The target was a bacterial recombinase family protein.

Target sequence: MTRDQMKRVLGYVRVSTTEQGDSGAGLEAQRRAIQQRAAERGWQIVAIRQDIGSGRTLNGRHALKQALSELKAHGADGLVVAKLDRLSRSIHDFSGLLEMSRKQGWALVALDFDLDTSTPAGELVANVMASVAQWERRIIGQRTKEGLAVKRAQGVRLGRPRTVPPELEHRIIQRRRAGSSFAAIAAELTTDGIPTPMGGSAWSWATVQRVVRRHLSETVRRR

Starting nanobody sequence: QVQLVESGGGLVQPGGSLRLSCAASGITSSFFLTGWYRQAPGKQRELVARSFGGILTSYADSVKGRFTISRDNDKSTVYLQMNSLKPEDTAVYYCNIMWVLPDGSGVGNSWGQGTQVTVSS

Predicted complex (target, then binder):
């Protein structure tokens, strides 16, 4: 049985009117970068869409809109850009594109940043970006280094069993029941500055998974 | 394991400049989100500047045009160039980075200890 799959991708390239007037090399360099990466990864390029000279608003990005429509209709598995700044004007806009790609089930790939949301690392980056947007709408002064240090000193000692506080466990379980992946929950906890059971600053999806599995095991046993 | 060390703070007159540095050590993978925050006495910590991948940036309205976030070519040091400093910029400045764990299993979130910036005549 042949299992080789070529990831089908749409490329997107853009130059401003000024860049176009200086030379066409910018468009060609972007196309070449997309083609080279596609050859390296075995991706089939469905098309490379192009916008010129309208970079002040999304109104002038007809080719990008077309590409996004094709992705929504499952015409390709991902969108590839040579340079991230050709796709997004801001962190806010970029986070919106990441959320769109997640909901619609296609990957976003930015070559200059080495981002590919179809990979575990890229998915984690996307999840963090979504959490950061939510977090920034809230004032963040509540999670200081002093507060975290005090909680670690109270809750974790060398050699003791590592347990999750009941409120945190409940939060994790509620997010899991609501459909969040282990990776999404890990990104949220890390962004919020919540220490891991071992006292670290970085949550892994495996750590979240262990909390969920232990909770389910304990719930069954108590019945 | 990841440590952040801020430097470059100090006392400066209004209108002066400072360049804050945040050196990261212990990182074995690239970091993707960097930021500078500040906290004045009696106030909540607030975002000053943020950068995604060294490419996309955002700034608090109070510092736009005066402050610039950047990082060096090897991406191990994050900077905040502060120009046209005002007394209201007086605060402890904190560096923040988020980075991908070496095995790709999660994301780290690290903070520096802070560096004092004082703007007074």
């Amino acid at each position: 049985m042949t299992r080789d799959q070529m990831k089908r991708v749409l490329g997107y390239v853009r130059v401003s009117t000024t860049e176009q007037g200086d030379s066409g090399a910018g468009l060609e360099a972007q196309r070449r970068a997309i083609q080279q990466r596609a050859a390296e990864r075995g991706w089939q390029i469905v098309a490379i869409r192009q916008d010129i000279g309208s970079g002040r608003t999304l109104n002038g990005r007809h080719a990008l809109k077309q590409a996004l429509s094709e992705l929504k209709a499952h015409g390709a598995d991902g969108l590839v850009v040579a340079k991230l700044d050709r796709l997004s004007r801001s962190i806010h806009d970029f986070s919106g594109l990441l959320e769109m790609s997640r909901k619609q089930g296609w990957a976003l790939v930015a070559l200059d940043f080495d981002l590919d949301t179809s990979t575990p690392a890229g998915e984690l980056v996307a999840n963090v970006m979504a959490s950061v947007a939510q977090w920034e709408r809230r004032i963040i002064g509540q999670r200081t280094k002093e507060g975290l240090a005090v909680k670690r000193a109270q809750g974790v000692r060398l050699g003791r069993p590592r347990t999750v506080p009941p409120e945190l466990e409940h939060r994790i379980i509620q997010r899991r029941r609501a459909g969040s992946s282990f990776a999404a929950i890990a990104a949220e906890l890390t962004t919020d500055g919540i220490p891991t059971p071992m006292g670290g600053s970085a949550w892994s999806w495996a750590t979240v998974q262990r909390v969920v599995r232990r909770h389910l095991s304990e719930t069954v046993r108590r019945r | 394991q990841v440590q952040l060390v801020e430097s470059g703070g100090g006392l400066v007159q209004p209108g002066g400049s400072l360049r804050l540095s945040c050196a990261a050590s212990g990182i074995t993978s690239s970091f993707f989100l960097t930021g500078w925050y500040r906290q004045a006495p009696g106030k909540q910590r607030e975002l000053v500047a943020r950068s995604f991948g060294g490419i996309l940036t955002s700034y608090a309205d109070s510092v736009k045009g005066r402050f610039t976030i950047s990082r060096d070519n090897d991406k191990s040091t994050v900077y905040l160039q502060m120009n046209s400093l005002k007394p209201e910029d007086t605060a402890v400045y904190y560096c923040n980075i988020m980075w991908v764990l070496p095995d790709g299993s999660g994301v780290g979130n690290s903070w520096g200890q802070g560096t004092q910036v004082t703007v007074s005549s």

All structures and outcomes described here were predicted by a structural model and remain unverified by experiment.

When Ile55→Arg was put into the binder, predicted affinity for the target held. In CDR2, Ile55 had rested against target Phe113, whereas arginine formed a salt bridge with target Asp112. One interaction apparently compensated for the other, and the starting design remained the baseline.

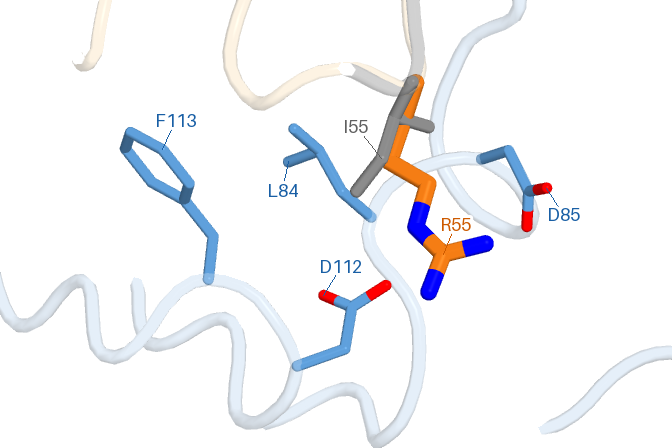
Ile55→Arg (old side chain gray, new orange) beside target Asp112 and Phe113 (blue). The close-ups each come from a single predicted structure, whose polar contacts are dashed; the discussion ignores those that don't recur across predictions.

Put simply, Phe32→Gln/Leu33→His made the binder stick less tightly in the model. In CDR1, Phe32 had nestled against target Phe113, Val125 and Val128, while Leu33 grazed target Met129 and Val132. The mutant could not be placed reliably and was dropped; polar side chains probably suited this hydrophobic patch poorly.

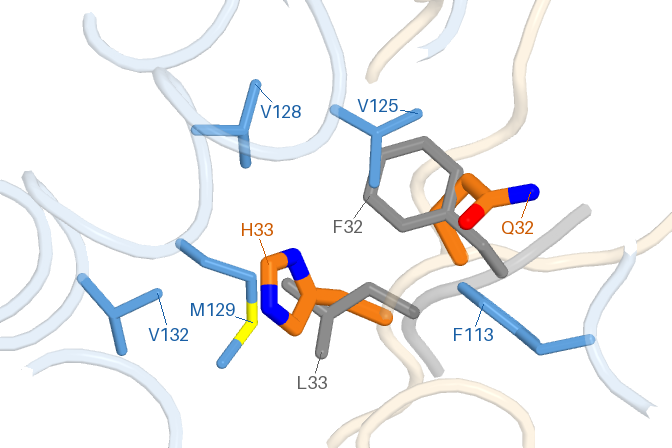
Phe32→Gln/Leu33→His near target Phe113, Val125, Val128 and Met129.

Ser58→Arg/Val100→Ile made predicted binding no different. CDR2 position 58 lost its faint contact with target Ile91. In CDR3, Ile100 pressed more fully against target Ala121 and Val125, and Met98 reached target Trp135. The extra packing brought no net benefit, so the baseline stood.

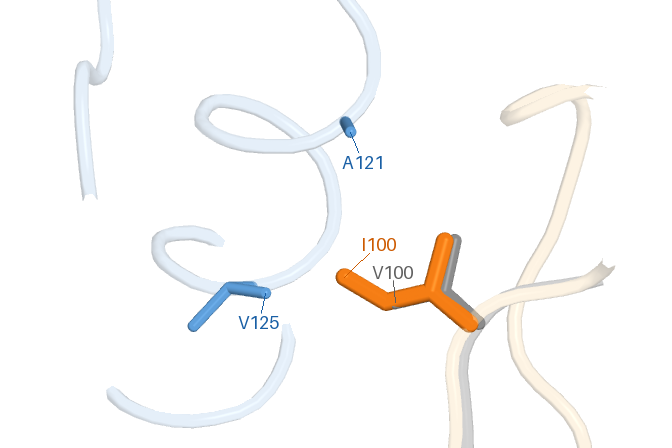
Val100→Ile near target Ala121 and Val125, with the old binder laid onto the new pose.

With Val100→Tyr in the binder, predicted affinity fell. Valine had only brushed target Ala121 and Val125, and the tyrosine mutant had no dependable binding position. A site that tolerated isoleucine may have lacked room for an aromatic ring, and valine stayed.

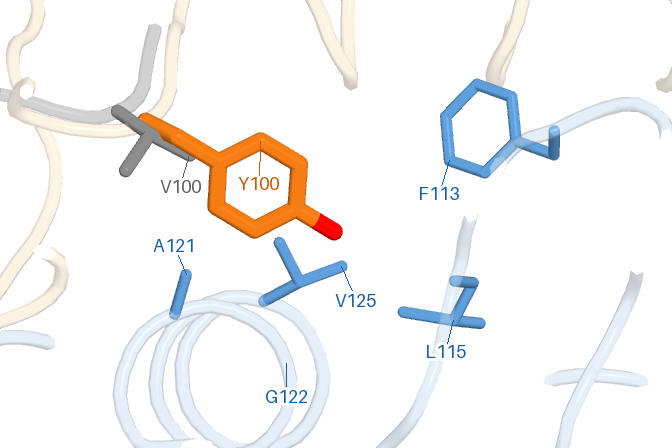
Val100→Tyr laid onto the earlier pose, near target Ala121, Gly122 and Val125.

Gly53→Leu left the modelled binder sticking much as before. This CDR2 leucine settled against target Phe113, which binder Phe52 gave up. Binder Ile55 also reached target Leu84, and binder Val107 gained a backbone hydrogen bond with target Trp203. These changes apparently balanced out, leaving the baseline unchanged.

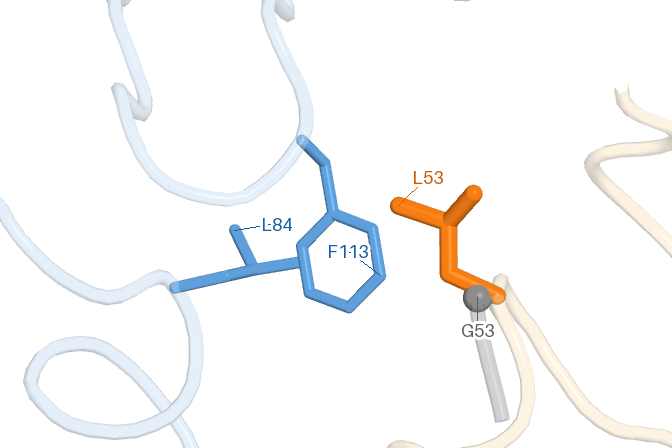
Gly53→Leu near target Leu84 and Phe113.

Gly108→Leu made no appreciable difference to computed binding. In CDR3, glycine had skimmed target Thr190 and Ala202. Leucine leaned on that alanine, but binder Ile55 lost target Phe113, perhaps cancelling the gain. The substitution was not kept.

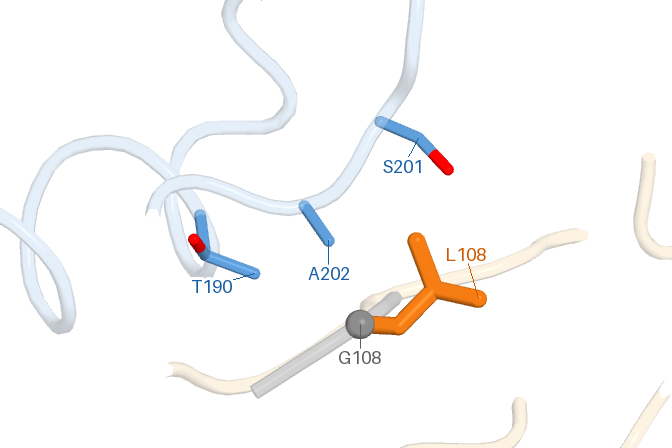
Gly108→Leu near target Thr190, Ser201 and Ala202.

When Gly53→Leu/Ser58→Asp went into the binder, predicted affinity rose. Leu53 again covered target Phe113. Where serine had scarcely reached target Ile91, Asp58 packed against it and hydrogen-bonded to the backbone of target Ile91 and His92, as a carboxylate readily can with exposed amide groups. Since Leu53 alone had been neutral, aspartate probably made the difference. Both substitutions entered the baseline.

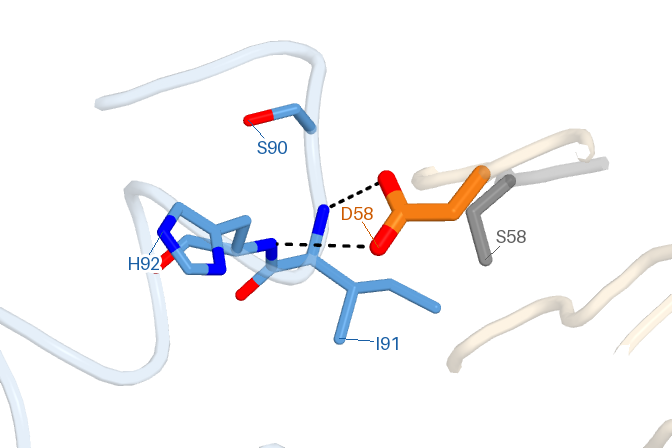
Ser58→Asp near target Ser90, Ile91 and His92.

Arg50→Asn/Asp58→Ile was predicted to make the binder stick far less tightly. In CDR2, Arg50 had lain against target Ile91 and formed a salt bridge with target Glu136. Asparagine lacked the charge, and isoleucine could not replace Asp58's hydrogen bonds. Either loss might explain why this discarded mutant had no convincing pose.

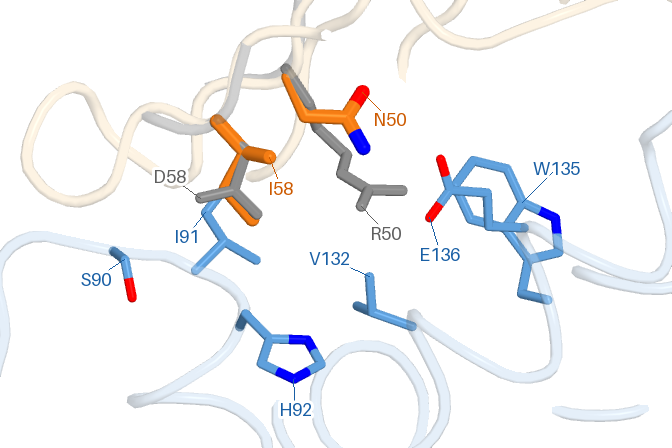
Arg50→Asn/Asp58→Ile laid onto the earlier pose, near target Ile91, His92 and Glu136.

Asp58→Tyr/Gly104→Phe made predicted binding much weaker, and was rejected. The carboxylate was removed again, while a bulky ring replaced a CDR3 glycine that had lightly touched target Pro120, Ala121, Leu124 and Trp205. The mutant's placement was uncertain, with lost hydrogen bonds and crowding both plausible causes.

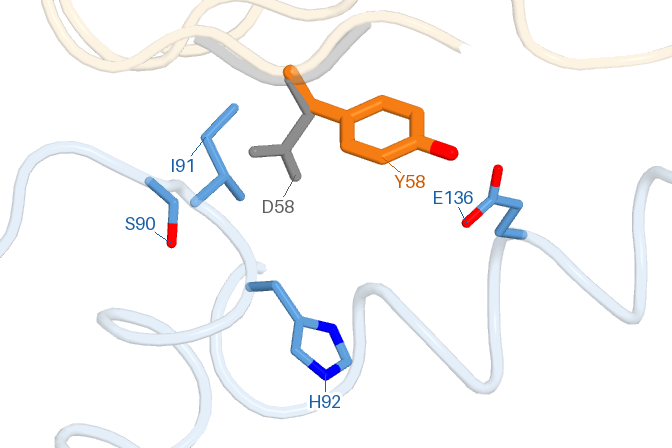
Asp58→Tyr laid onto the earlier pose, near target Ile91, His92 and Glu136.

When Asp58→Ala was introduced alone, expected affinity fell. Alanine kept only a glancing contact with target Ile91 and lost the hydrogen bonds to the target backbone. This single substitution supported the inference that those bonds mattered, and Asp58 stayed.

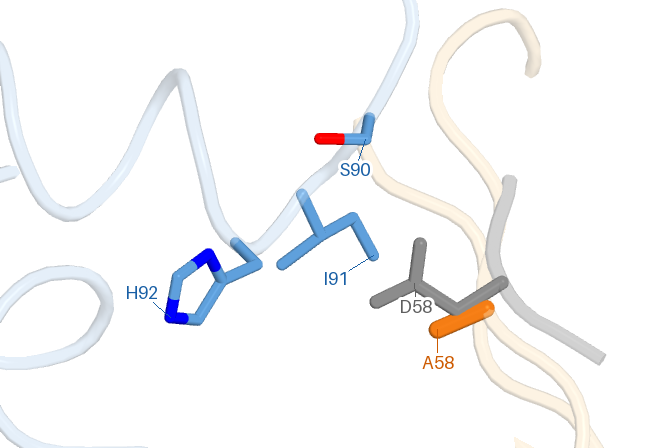
Asp58→Ala near target Ser90, Ile91 and His92.

Put simply, Gly106→Pro made the modelled binder hold on far less tightly. This CDR3 glycine had only grazed target Leu124, Trp203 and Ser204, but its binder neighbours Ser105 and Val107 bonded to the target backbone. Proline restricts backbone shape and may have disrupted that pairing. No reliable pose emerged, and glycine was retained.

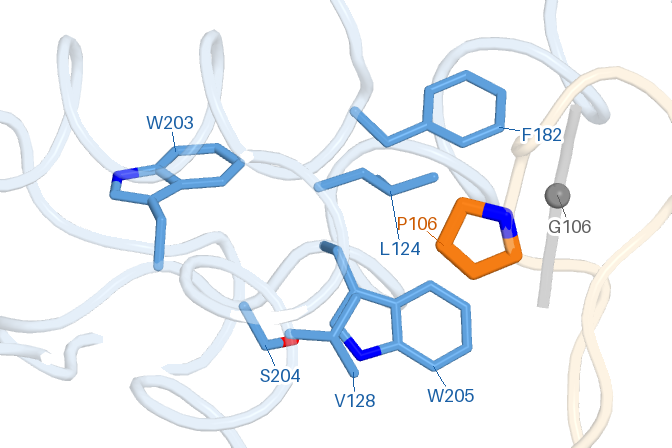
Gly106→Pro near target Leu124, Trp203, Ser204 and Trp205.

Phe52→Trp/Ile55→Leu made computed binding much weaker. In CDR2, Trp52 kept phenylalanine's contacts with target Leu84, Ile91, Phe94, Leu115, Val125 and Met129 and added Phe113. However, binder position 55 lost target Leu84, binder Leu56 lost target Ser90, and binder Asp58 lost its hydrogen bond to target Ile91. The larger ring may have displaced its neighbours, although neither substitution was tested alone. Both were dropped.

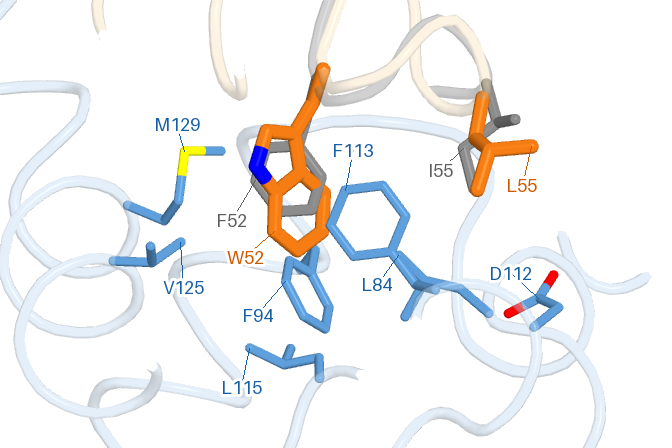
Phe52→Trp/Ile55→Leu near target Leu84, Phe94, Phe113 and Met129.

With Val100→Thr in the binder, predicted affinity rose, giving a new baseline. Threonine, similar in size to valine but carrying a hydroxyl, still brushed target Val125 and no longer touched target Ala121. The contacts did not explain the gain.

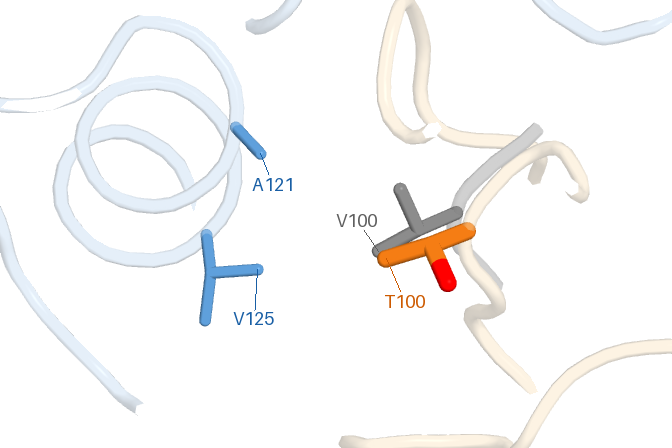
Val100→Thr near target Ala121 and Val125.

Leu56→Phe/Asp58→Tyr loosened the binder's predicted grip. The pose shifted, and CDR2 position 56 exchanged target Leu84 for Arg89, Ile91 and Met129. Binder Tyr58 met target Trp135 and hydrogen-bonded to target Arg143, replacing aspartate's backbone bonds, while binder Phe32 and Leu33 lost target Met129. Even a new salt bridge from binder Asp61 to target Arg143 apparently failed to compensate, so the baseline stood.

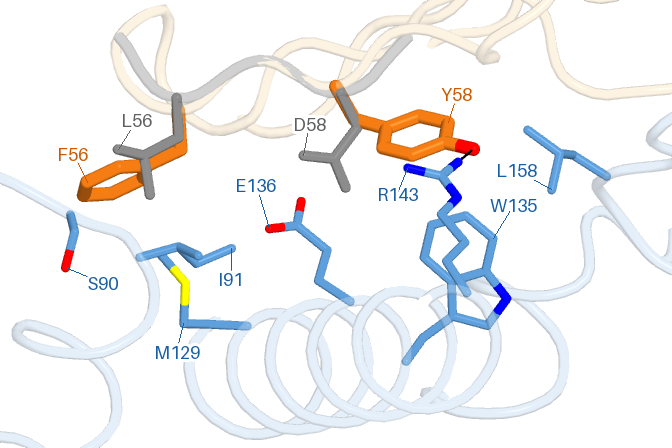
Leu56→Phe/Asp58→Tyr near target Ile91, Trp135 and Arg143, with the old binder laid onto the new pose.

Met98→Phe made predicted binding much stronger. This CDR3 residue kept the same target partners, Val128, Trp135 and Thr191, but a rigid ring probably filled the space better than flexible methionine. In the binder framework, Tyr37 gained a hydrogen bond to target Glu136, and Trp111 packed against target Trp135. Binder Asn109 lost target Thr190 and binder Arg50 lost target Val132, apparently a smaller cost. The substitution was kept.

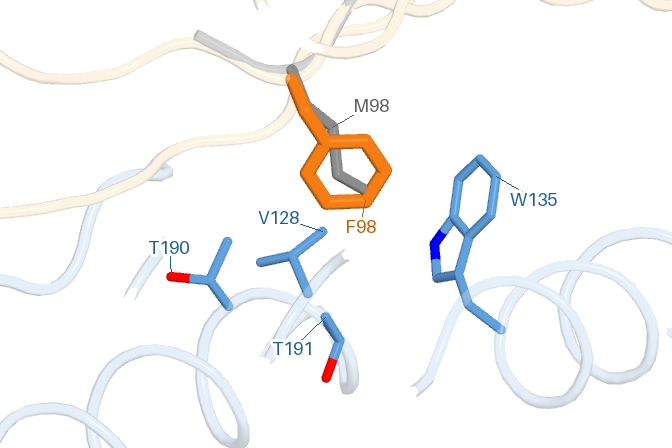
Met98→Phe near target Val128, Trp135 and Thr191.

The best design overall carried Gly53→Leu/Ser58→Asp/Met98→Phe/Val100→Thr and was predicted to bind far better than the start, with a confidently modelled interface.

Final sequence: QVQLVESGGGLVQPGGSLRLSCAASGITSSFFLTGWYRQAPGKQRELVARSFLGILTDYADSVKGRFTISRDNDKSTVYLQMNSLKPEDTAVYYCNIFWTLPDGSGVGNSWGQGTQVTVSS

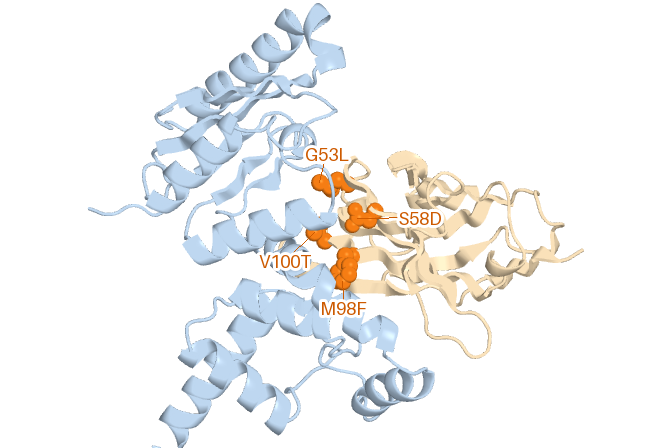
The final complex, with the target pale blue, the binder pale orange and the substituted side chains as orange spheres.

For this target, the predictions favored a hydrophobic core supported by well-placed polar groups. Binder Phe32, Phe52 and Leu56 covered the patch formed by target Leu84, Phe94, Val125 and Met129, while an aromatic ring at binder position 98 suited target Val128 and Trp135. The preferred polar groups were a short carboxylate at binder position 58 for the backbone at target Ile91, and binder Arg50 and Tyr37 for target Glu136. In CDR3, the model favored a small threonine at 100 and glycine at 106, between the residues pairing with the backbone of target Trp203 and Trp205.

The predictions argued against proline at binder position 106, tyrosine at 100 and removing Asp58. Less certainly, because they came only in paired substitutions, they also disfavored polar residues at 32 and 33, losing the charge at 50, and bulkier side chains at 52, 56 and 104.